Student: The target is a bacterial OsmC family peroxiredoxin: MSLTVQYRGGMSFVGRGPSGHPIPMDAAQEVGGGDTAPRPMELILAALGGCSGIDVVHILRKMRIPFDALEIRLHGTRRDEHPRRFTSIEVEYVFRGAGLADKRARLEEAVRLSQEKYCSVAAMLNQSAPISWRVTVEDNAQ

The starting design is a 64-residue minibinder: NEEEYERKLMILFGAKDKDELEKKSDKFAIKYMDFERANGNEDFYEFTLEEMLKAALEHPELIQ

Co-folded model of the target and the binder:
Amino acid sequence: MSLTVQYRGGMSFVGRGPSGHPIPMDAAQEVGGGDTAPRPMELILAALGGCSGIDVVHILRKMRIPFDALEIRLHGTRRDEHPRRFTSIEVEYVFRGAGLADKRARLEEAVRLSQEKYCSVAAMLNQSAPISWRVTVEDNAQ
Amino acid sequence: NEEEYERKLMILFGAKDKDELEKKSDKFAIKYMDFERANGNEDFYEFTLEEMLKAALEHPELIQ
């Protein structure tokens, strides 16, 4: 896979890969950026959530488990000194839908398969920032 | 119909009840997903009981 990152002035950059969709990046104003786009480190977490989320949706469709919503919440702990890389990442998969509480074990299996087998981003990140995860089911009872 | 597909899958998977059928169906679905990807088929689709039965009859080696 190949991707180009183009300088756009200030501290702003735009990446474009094979899909052709733009990936804007900028720095915080405190360090002289424009604050016009996500920081590069946000994209690391977003890539993990997106890659794993796509796996989980696919697996749950194969397991025939419908759901109304999925939110993936990520927290990366960073070093205090440079390089301020992630040293660990916590991931919470929040599912909402009817009858999902009775399917928790199957939801966890889908997430485990993503994290341990299918998610390329998780495989890369685990080598330097161990990932822990959990599943939360929010009840739709009304 | 769904009850007929379920009954045939129970026989084919050697499942004694619906709980065992569910576990075996999940394992088969994952193996079949891997099989499709290995053969260049990465299509996103929902796996119906009819589709699962057809896949299991065509690829009994994936049943465990």

Where do they meet?

Tutor: The site is mostly helical. The target offers positive charges at Arg61, Lys62, Arg64, Arg106 and Lys117, along with His58, Tyr118 and nonpolar residues such as Ile59, Met63 and Leu113. The binder meets it mainly through its second helix and the following loop. Every structure and effect on binding here is computed rather than measured.

Student: Up, down or flat: where does predicted binding go on changing the binder's Ala29 to Gly?

Tutor: Flat, so the starting design stays. Ala29, in the second helix, rests against the target's Lys62, which glycine hardly reaches. The binder's Ile30 also loses contact with target Met63, and its Tyr45 with Lys62. The contacts don't explain why these losses cost so little.

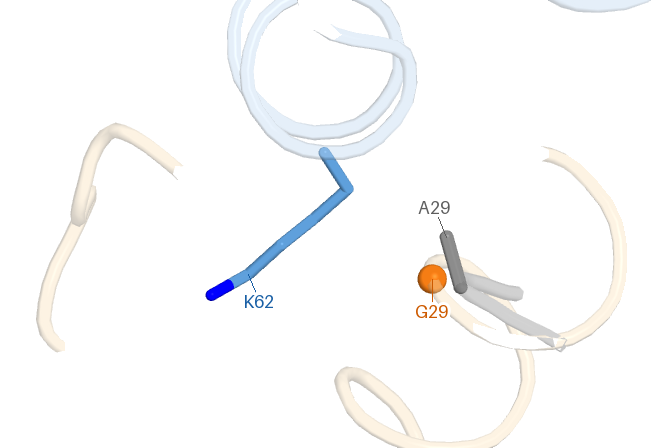
Ala29 to Gly beside target Lys62, with the old side chain gray, the new one orange and the target blue. Dashes in these pictures mark polar contacts in a single prediction; some don't hold up in repeat predictions, and the text doesn't count them.

Student: How do Asp34 to Tyr and Arg37 to Lys together affect the computed favourability of binding?

Tutor: It goes down. In the second helix, Asp34 forms a salt bridge with target Lys117 and a hydrogen bond to target Tyr118, while tyrosine keeps only the packing against Tyr118. Arg37 hydrogen-bonds to target His58, which the shorter lysine only grazes. Losing these polar links probably matters, but the two changes can't be judged separately.

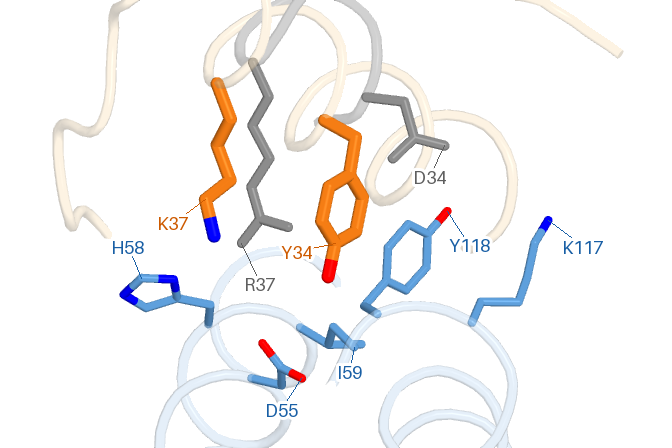
Asp34 to Tyr and Arg37 to Lys, with target His58, Lys117 and Tyr118.

Student: Could Phe44 to Ile boost affinity for the target?

Tutor: Yes, it is predicted to, and this becomes the best design so far. In the binder's loop, Phe44 lies against target Ile54 and His58. Isoleucine keeps His58 and trades Ile54 for Arg61. Its compact, branched side chain may fit better along the nonpolar stem of that arginine.

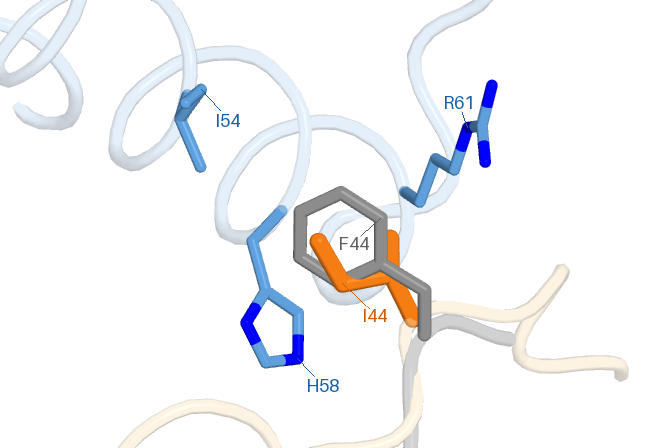
Phe44 to Ile, with target Ile54, His58 and Arg61.

Student: With Ile44 carried forward, does Ala29 to Gly help, hurt or make no difference?

Tutor: It hurts predicted binding badly. Removing the methyl group again leaves little contact with target Lys62, and glycine tends to destabilize helices. Both points also apply to the starting design, though, so they don't explain why the cost appears only now.

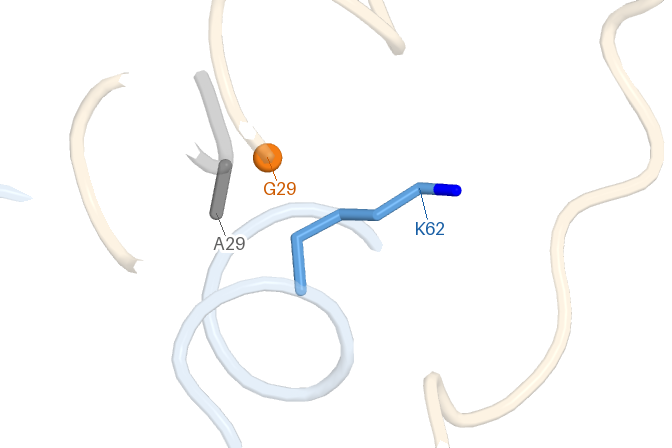
Ala29 to Gly, next to target Lys62.

Student: Tell me if Glu22 to Trp compromises binding.

Tutor: Yes, modelled binding is weaker than in the best design so far. Glu22, in the second helix, both leans on target Arg106 and pairs with its charge. Tryptophan keeps the contact without the salt bridge. Either the missing charge or the bulky ring could be responsible.

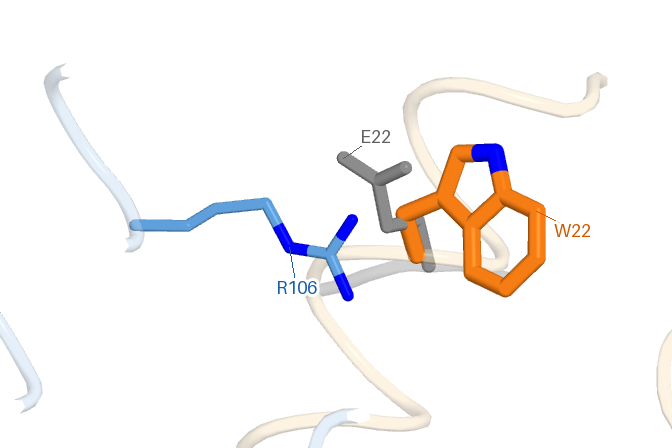
Glu22 to Trp, beside target Arg106.

Student: Does Asp26 to Tyr send predicted binding up, send it down or leave it flat?

Tutor: Far down. One helical turn from Glu22, Asp26 touches target Met63 and forms its own salt bridge with Arg106. With tyrosine the binder can't be placed reliably, so its new contacts are unknown. A large neutral ring plausibly suits this spot less than a short acid does.

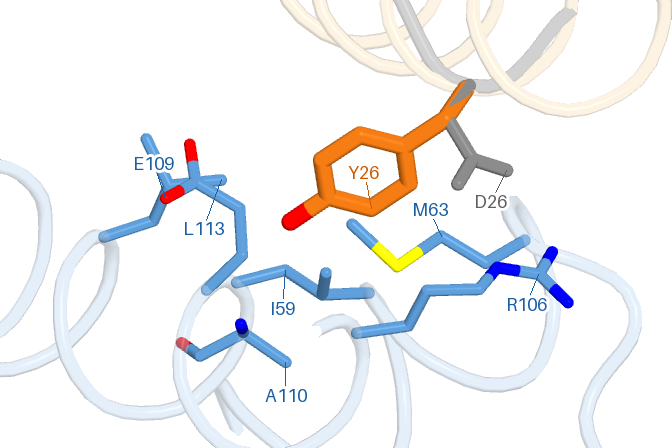
Asp26 to Tyr laid onto the earlier design's pose, near target Met63, Arg106 and Leu113.

Student: What does Glu36 to Asp do to the expected favourability of binding?

Tutor: It drops sharply. Glu36 reaches from the second helix to form a salt bridge with target Lys62. Aspartate has the same charge but is one carbon shorter, and makes no lasting contact with the target. That suggests the charge is useful only with enough reach.

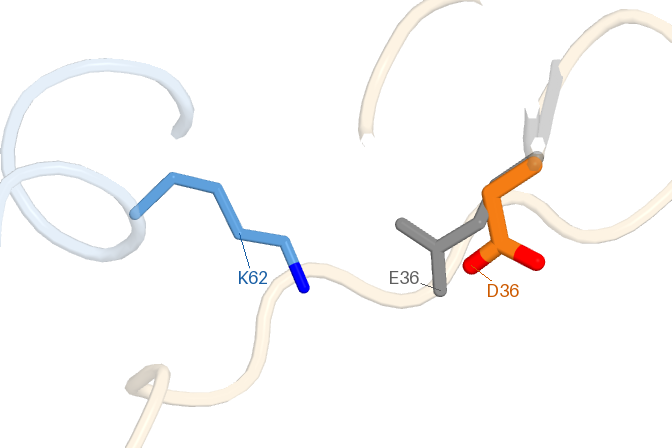
Glu36 to Asp, with target Lys62.

Student: Could Glu22 to Val with Asp26 to Gln strengthen binding?

Tutor: No, the pair is predicted to weaken it greatly. It removes both acids that pair with target Arg106, and no dependable bound arrangement emerges. Leaving that arginine without a partner may be the problem, though this design alone can't show which change matters more.

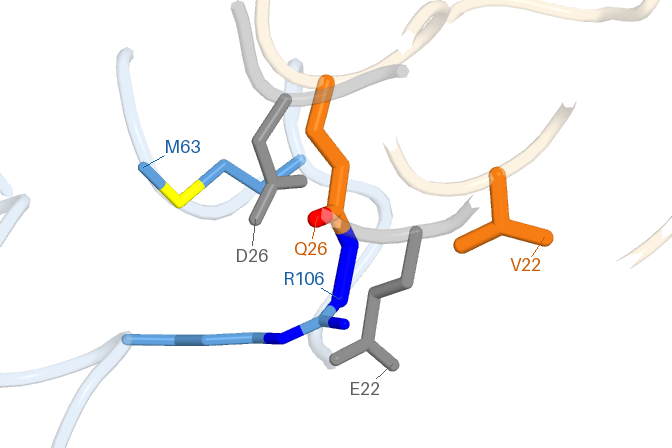
Glu22 to Val and Asp26 to Gln, with target Met63 and Arg106.

Student: Rate Glu2 to Gln plus Glu36 to Gln: helpful, harmful or neutral?

Tutor: Harmful to computed binding. Glu2, in the first helix, only brushes target Arg64, while Glu36 pairs with target Lys62. Neither glutamine holds a steady contact. The binder's Asp43 takes over the bridge to Lys62, but its Met33 loses packing there and its Tyr45 loses a hydrogen bond. Ile44 also leaves target Arg61. The replacement bridge apparently doesn't cover those losses.

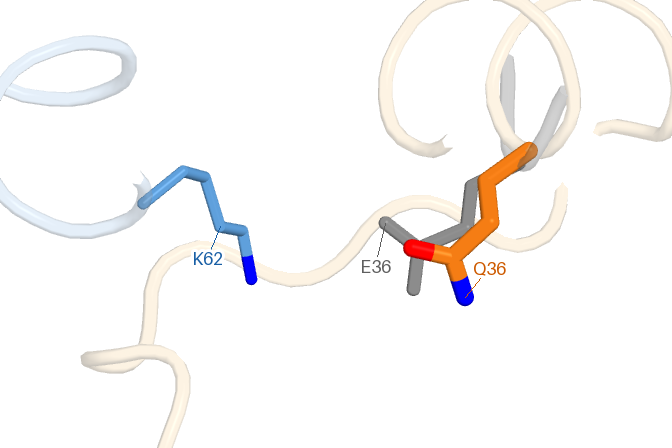
Glu36 to Gln, beside target Lys62.

Student: Does Glu22 to Val alone compromise binding?

Tutor: No, predicted binding is about the same, and the best design so far keeps Glu22. Valine still sits against target Arg106, so this salt bridge looks dispensable. That points to bulk as tryptophan's problem here, and to Asp26 to Gln, alone or in combination, as the trouble in the earlier pair.

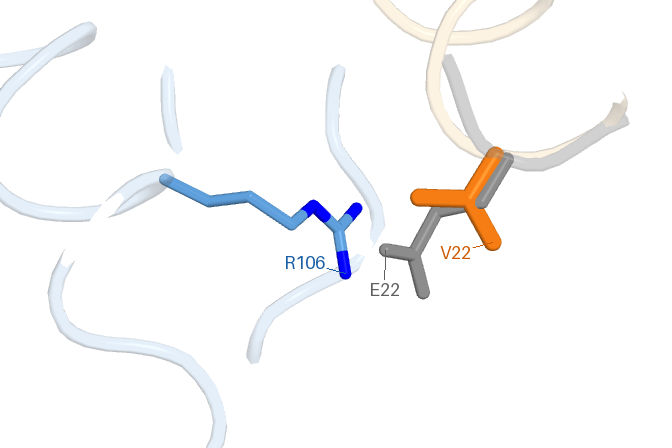
Glu22 to Val, beside target Arg106.

Student: Up, down or flat for Ala29 to Leu?

Tutor: Down by a wide margin in the prediction. Alanine fits against target Lys62, whereas the leucine design has no trustworthy placement on the target. The likely reading is that the helix lies too close here to accommodate a larger side chain.

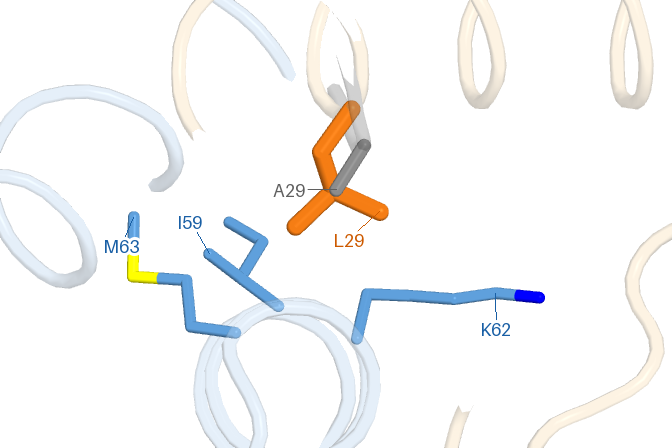
Ala29 to Leu, with target Ile59, Lys62 and Met63.

Student: How does the modelled favourability of binding respond to Arg37 to Ile with Glu46 to Met?

Tutor: It goes up, and both changes join Ile44 in the best design so far. Ile37 replaces a hydrogen bond to target His58 with packing against it. In the loop, Glu46 scarcely meets target Arg61, but methionine lies against Arg61, Arg64 and Pro66. Its flexible nonpolar chain may suit the proline ring and arginine stems, although neither change can take the credit alone.

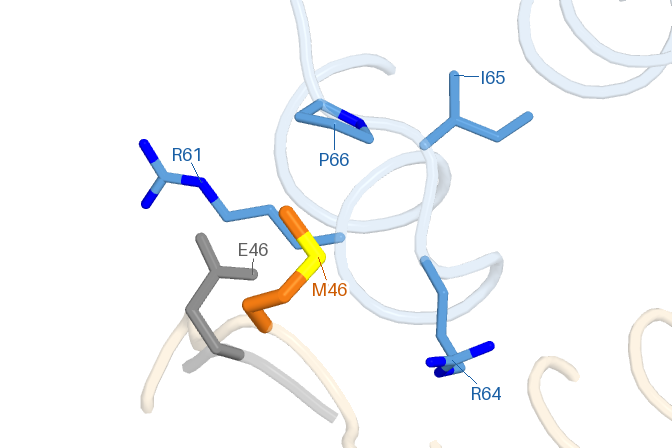
Glu46 to Met, with target Arg61, Arg64, Ile65 and Pro66.

Student: Could Glu36 to Tyr and Glu42 to Asp raise that design's affinity?

Tutor: No, expected affinity falls steeply, and the binder's position becomes uncertain. Glu36 can no longer pair with target Lys62, while the loop's Glu42 has only a glancing contact with target His58 to lose. Given the result with Asp36, I suspect position 36, but this pair doesn't isolate it.

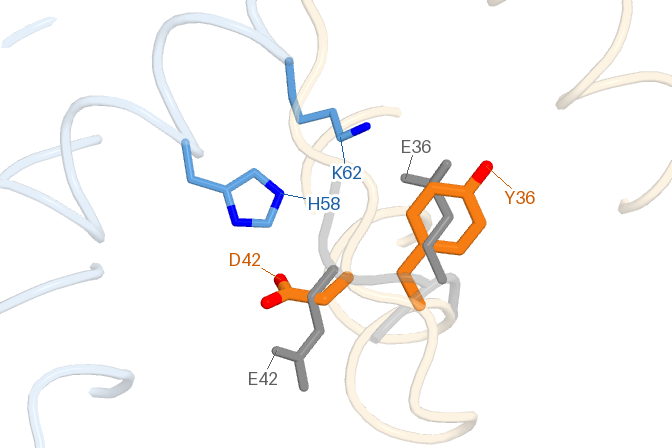
Glu36 to Tyr and Glu42 to Asp, with target His58 and Lys62.

Student: How would you rate Glu42 to Tyr together with Ile44 to Tyr?

Tutor: It hurts predicted binding. Tyr42 gains packing against target His58. Tyr44 also touches His58, but exchanges isoleucine's packing on target Arg61 for a backbone hydrogen bond. Meanwhile the binder's Tyr45 loses its hold on target Lys62. Two more large rings may shift the loop unfavourably.

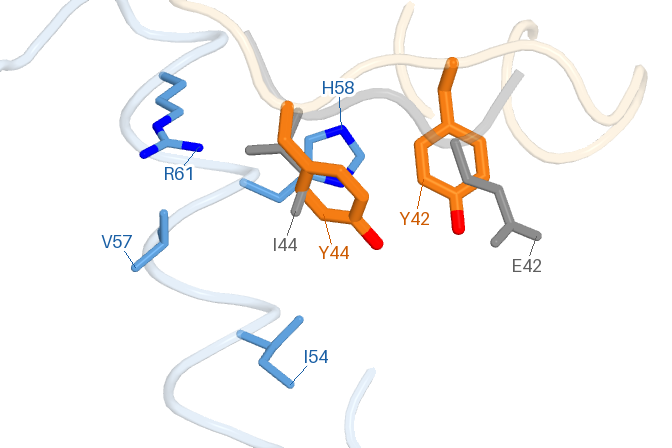
Glu42 to Tyr and Ile44 to Tyr, with target Ile54, Val57, His58 and Arg61.

Student: Tell me whether Glu36 to Gln with Met46 to Glu compromises binding.

Tutor: Yes, severely, according to the prediction. Gln36 loses the bridge to target Lys62, and Glu46 only skims target Arg61 and Arg64, leaving Pro66 behind. The binder also loses Ile37's packing on His58, Ile44's on Arg61 and Tyr45's hydrogen bond to Lys62. New salt bridges, from its Glu2 to Arg64 and its Asp43 to Lys62, seem unable to compensate.

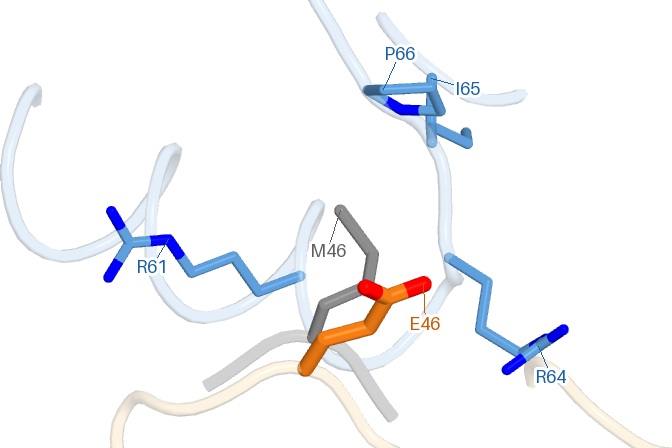
Met46 to Glu, with target Arg61, Arg64, Ile65 and Pro66.

Student: With Ile37, Ile44 and Met46 in place, is binding up, down or flat after Ala29 to Gly?

Tutor: Computed binding is far down. Once more, glycine gives up most of alanine's contact with target Lys62. The methyl group appears important in both backgrounds containing Ile44, though the contacts don't reveal why the starting design can spare it.

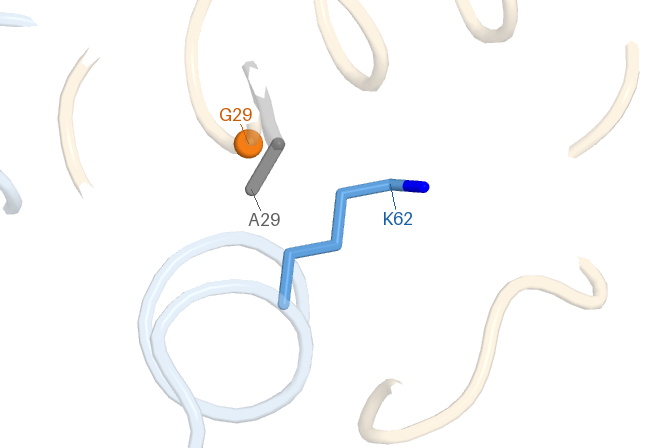
Ala29 to Gly, shown with target Lys62.

Student: How is the predicted favourability of binding affected by Met10 to Arg and Tyr45 to Asp?

Tutor: It is essentially unaffected, and neither change is kept. Position 10, in the first helix, has no stable target contact either way. Tyr45 lies against target Lys62 and hydrogen-bonds to it, while aspartate merely brushes target Arg61. The binder's Ile44 swaps packing on Arg61 for a backbone hydrogen bond, and its Ile37 leaves target His58. An extra negative charge near this positive surface might offset the losses.

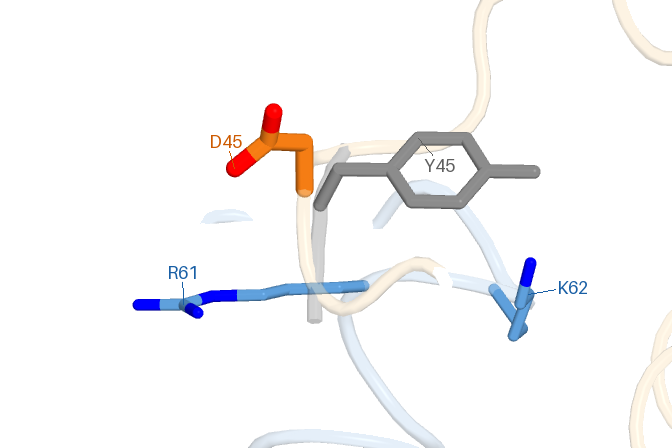
Tyr45 to Asp, with target Arg61 and Lys62.

Student: Which design is best overall?

Tutor: The one carrying Arg37 to Ile, Phe44 to Ile and Glu46 to Met. It is predicted to bind far better than the start, with a confidently modelled interface. Its sequence is: NEEEYERKLMILFGAKDKDELEKKSDKFAIKYMDFEIANGNEDIYMFTLEEMLKAALEHPELIQ

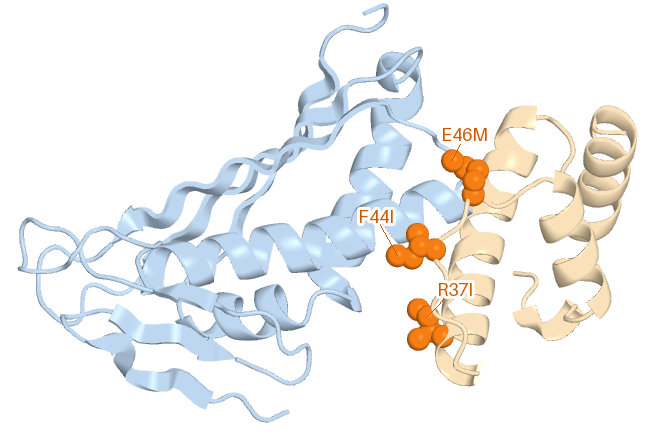
The final complex, with the target pale blue, the binder pale orange and the changed side chains Ile37, Ile44 and Met46 as orange spheres.

Student: So what does this target want from a binder?

Tutor: The predictions favour a helix with well-placed acids around a nonpolar centre. The binder's Asp26 pairs with target Arg106, its Glu36 with Lys62, and its Asp34 with Lys117, though Asp34 is changed only as part of a pair. Between them, Ala29 supplies a small side chain against target Lys62. Ile30 and Met33, never varied, cover the target's Ile59, Met63, Leu113 and Tyr118.

Further along, they favour moderately sized nonpolar side chains: Ile44 against target His58 and Arg61, and, as a pair, Ile37 against His58 with Met46 against Arg61, Arg64 and Pro66. The binder's Phe47 adds backbone hydrogen bonds to those arginines. There is some latitude at position 22, which accepts valine, and apparently at 45.

They argue against shortening or neutralizing Glu36, replacing Asp26, putting glycine or leucine at 29, and adding large rings at 22 or at 42 and 44 together. Negative charge alone doesn't seem enough for this positive site: the predictions favour acids that reach their partners, with close nonpolar packing around them.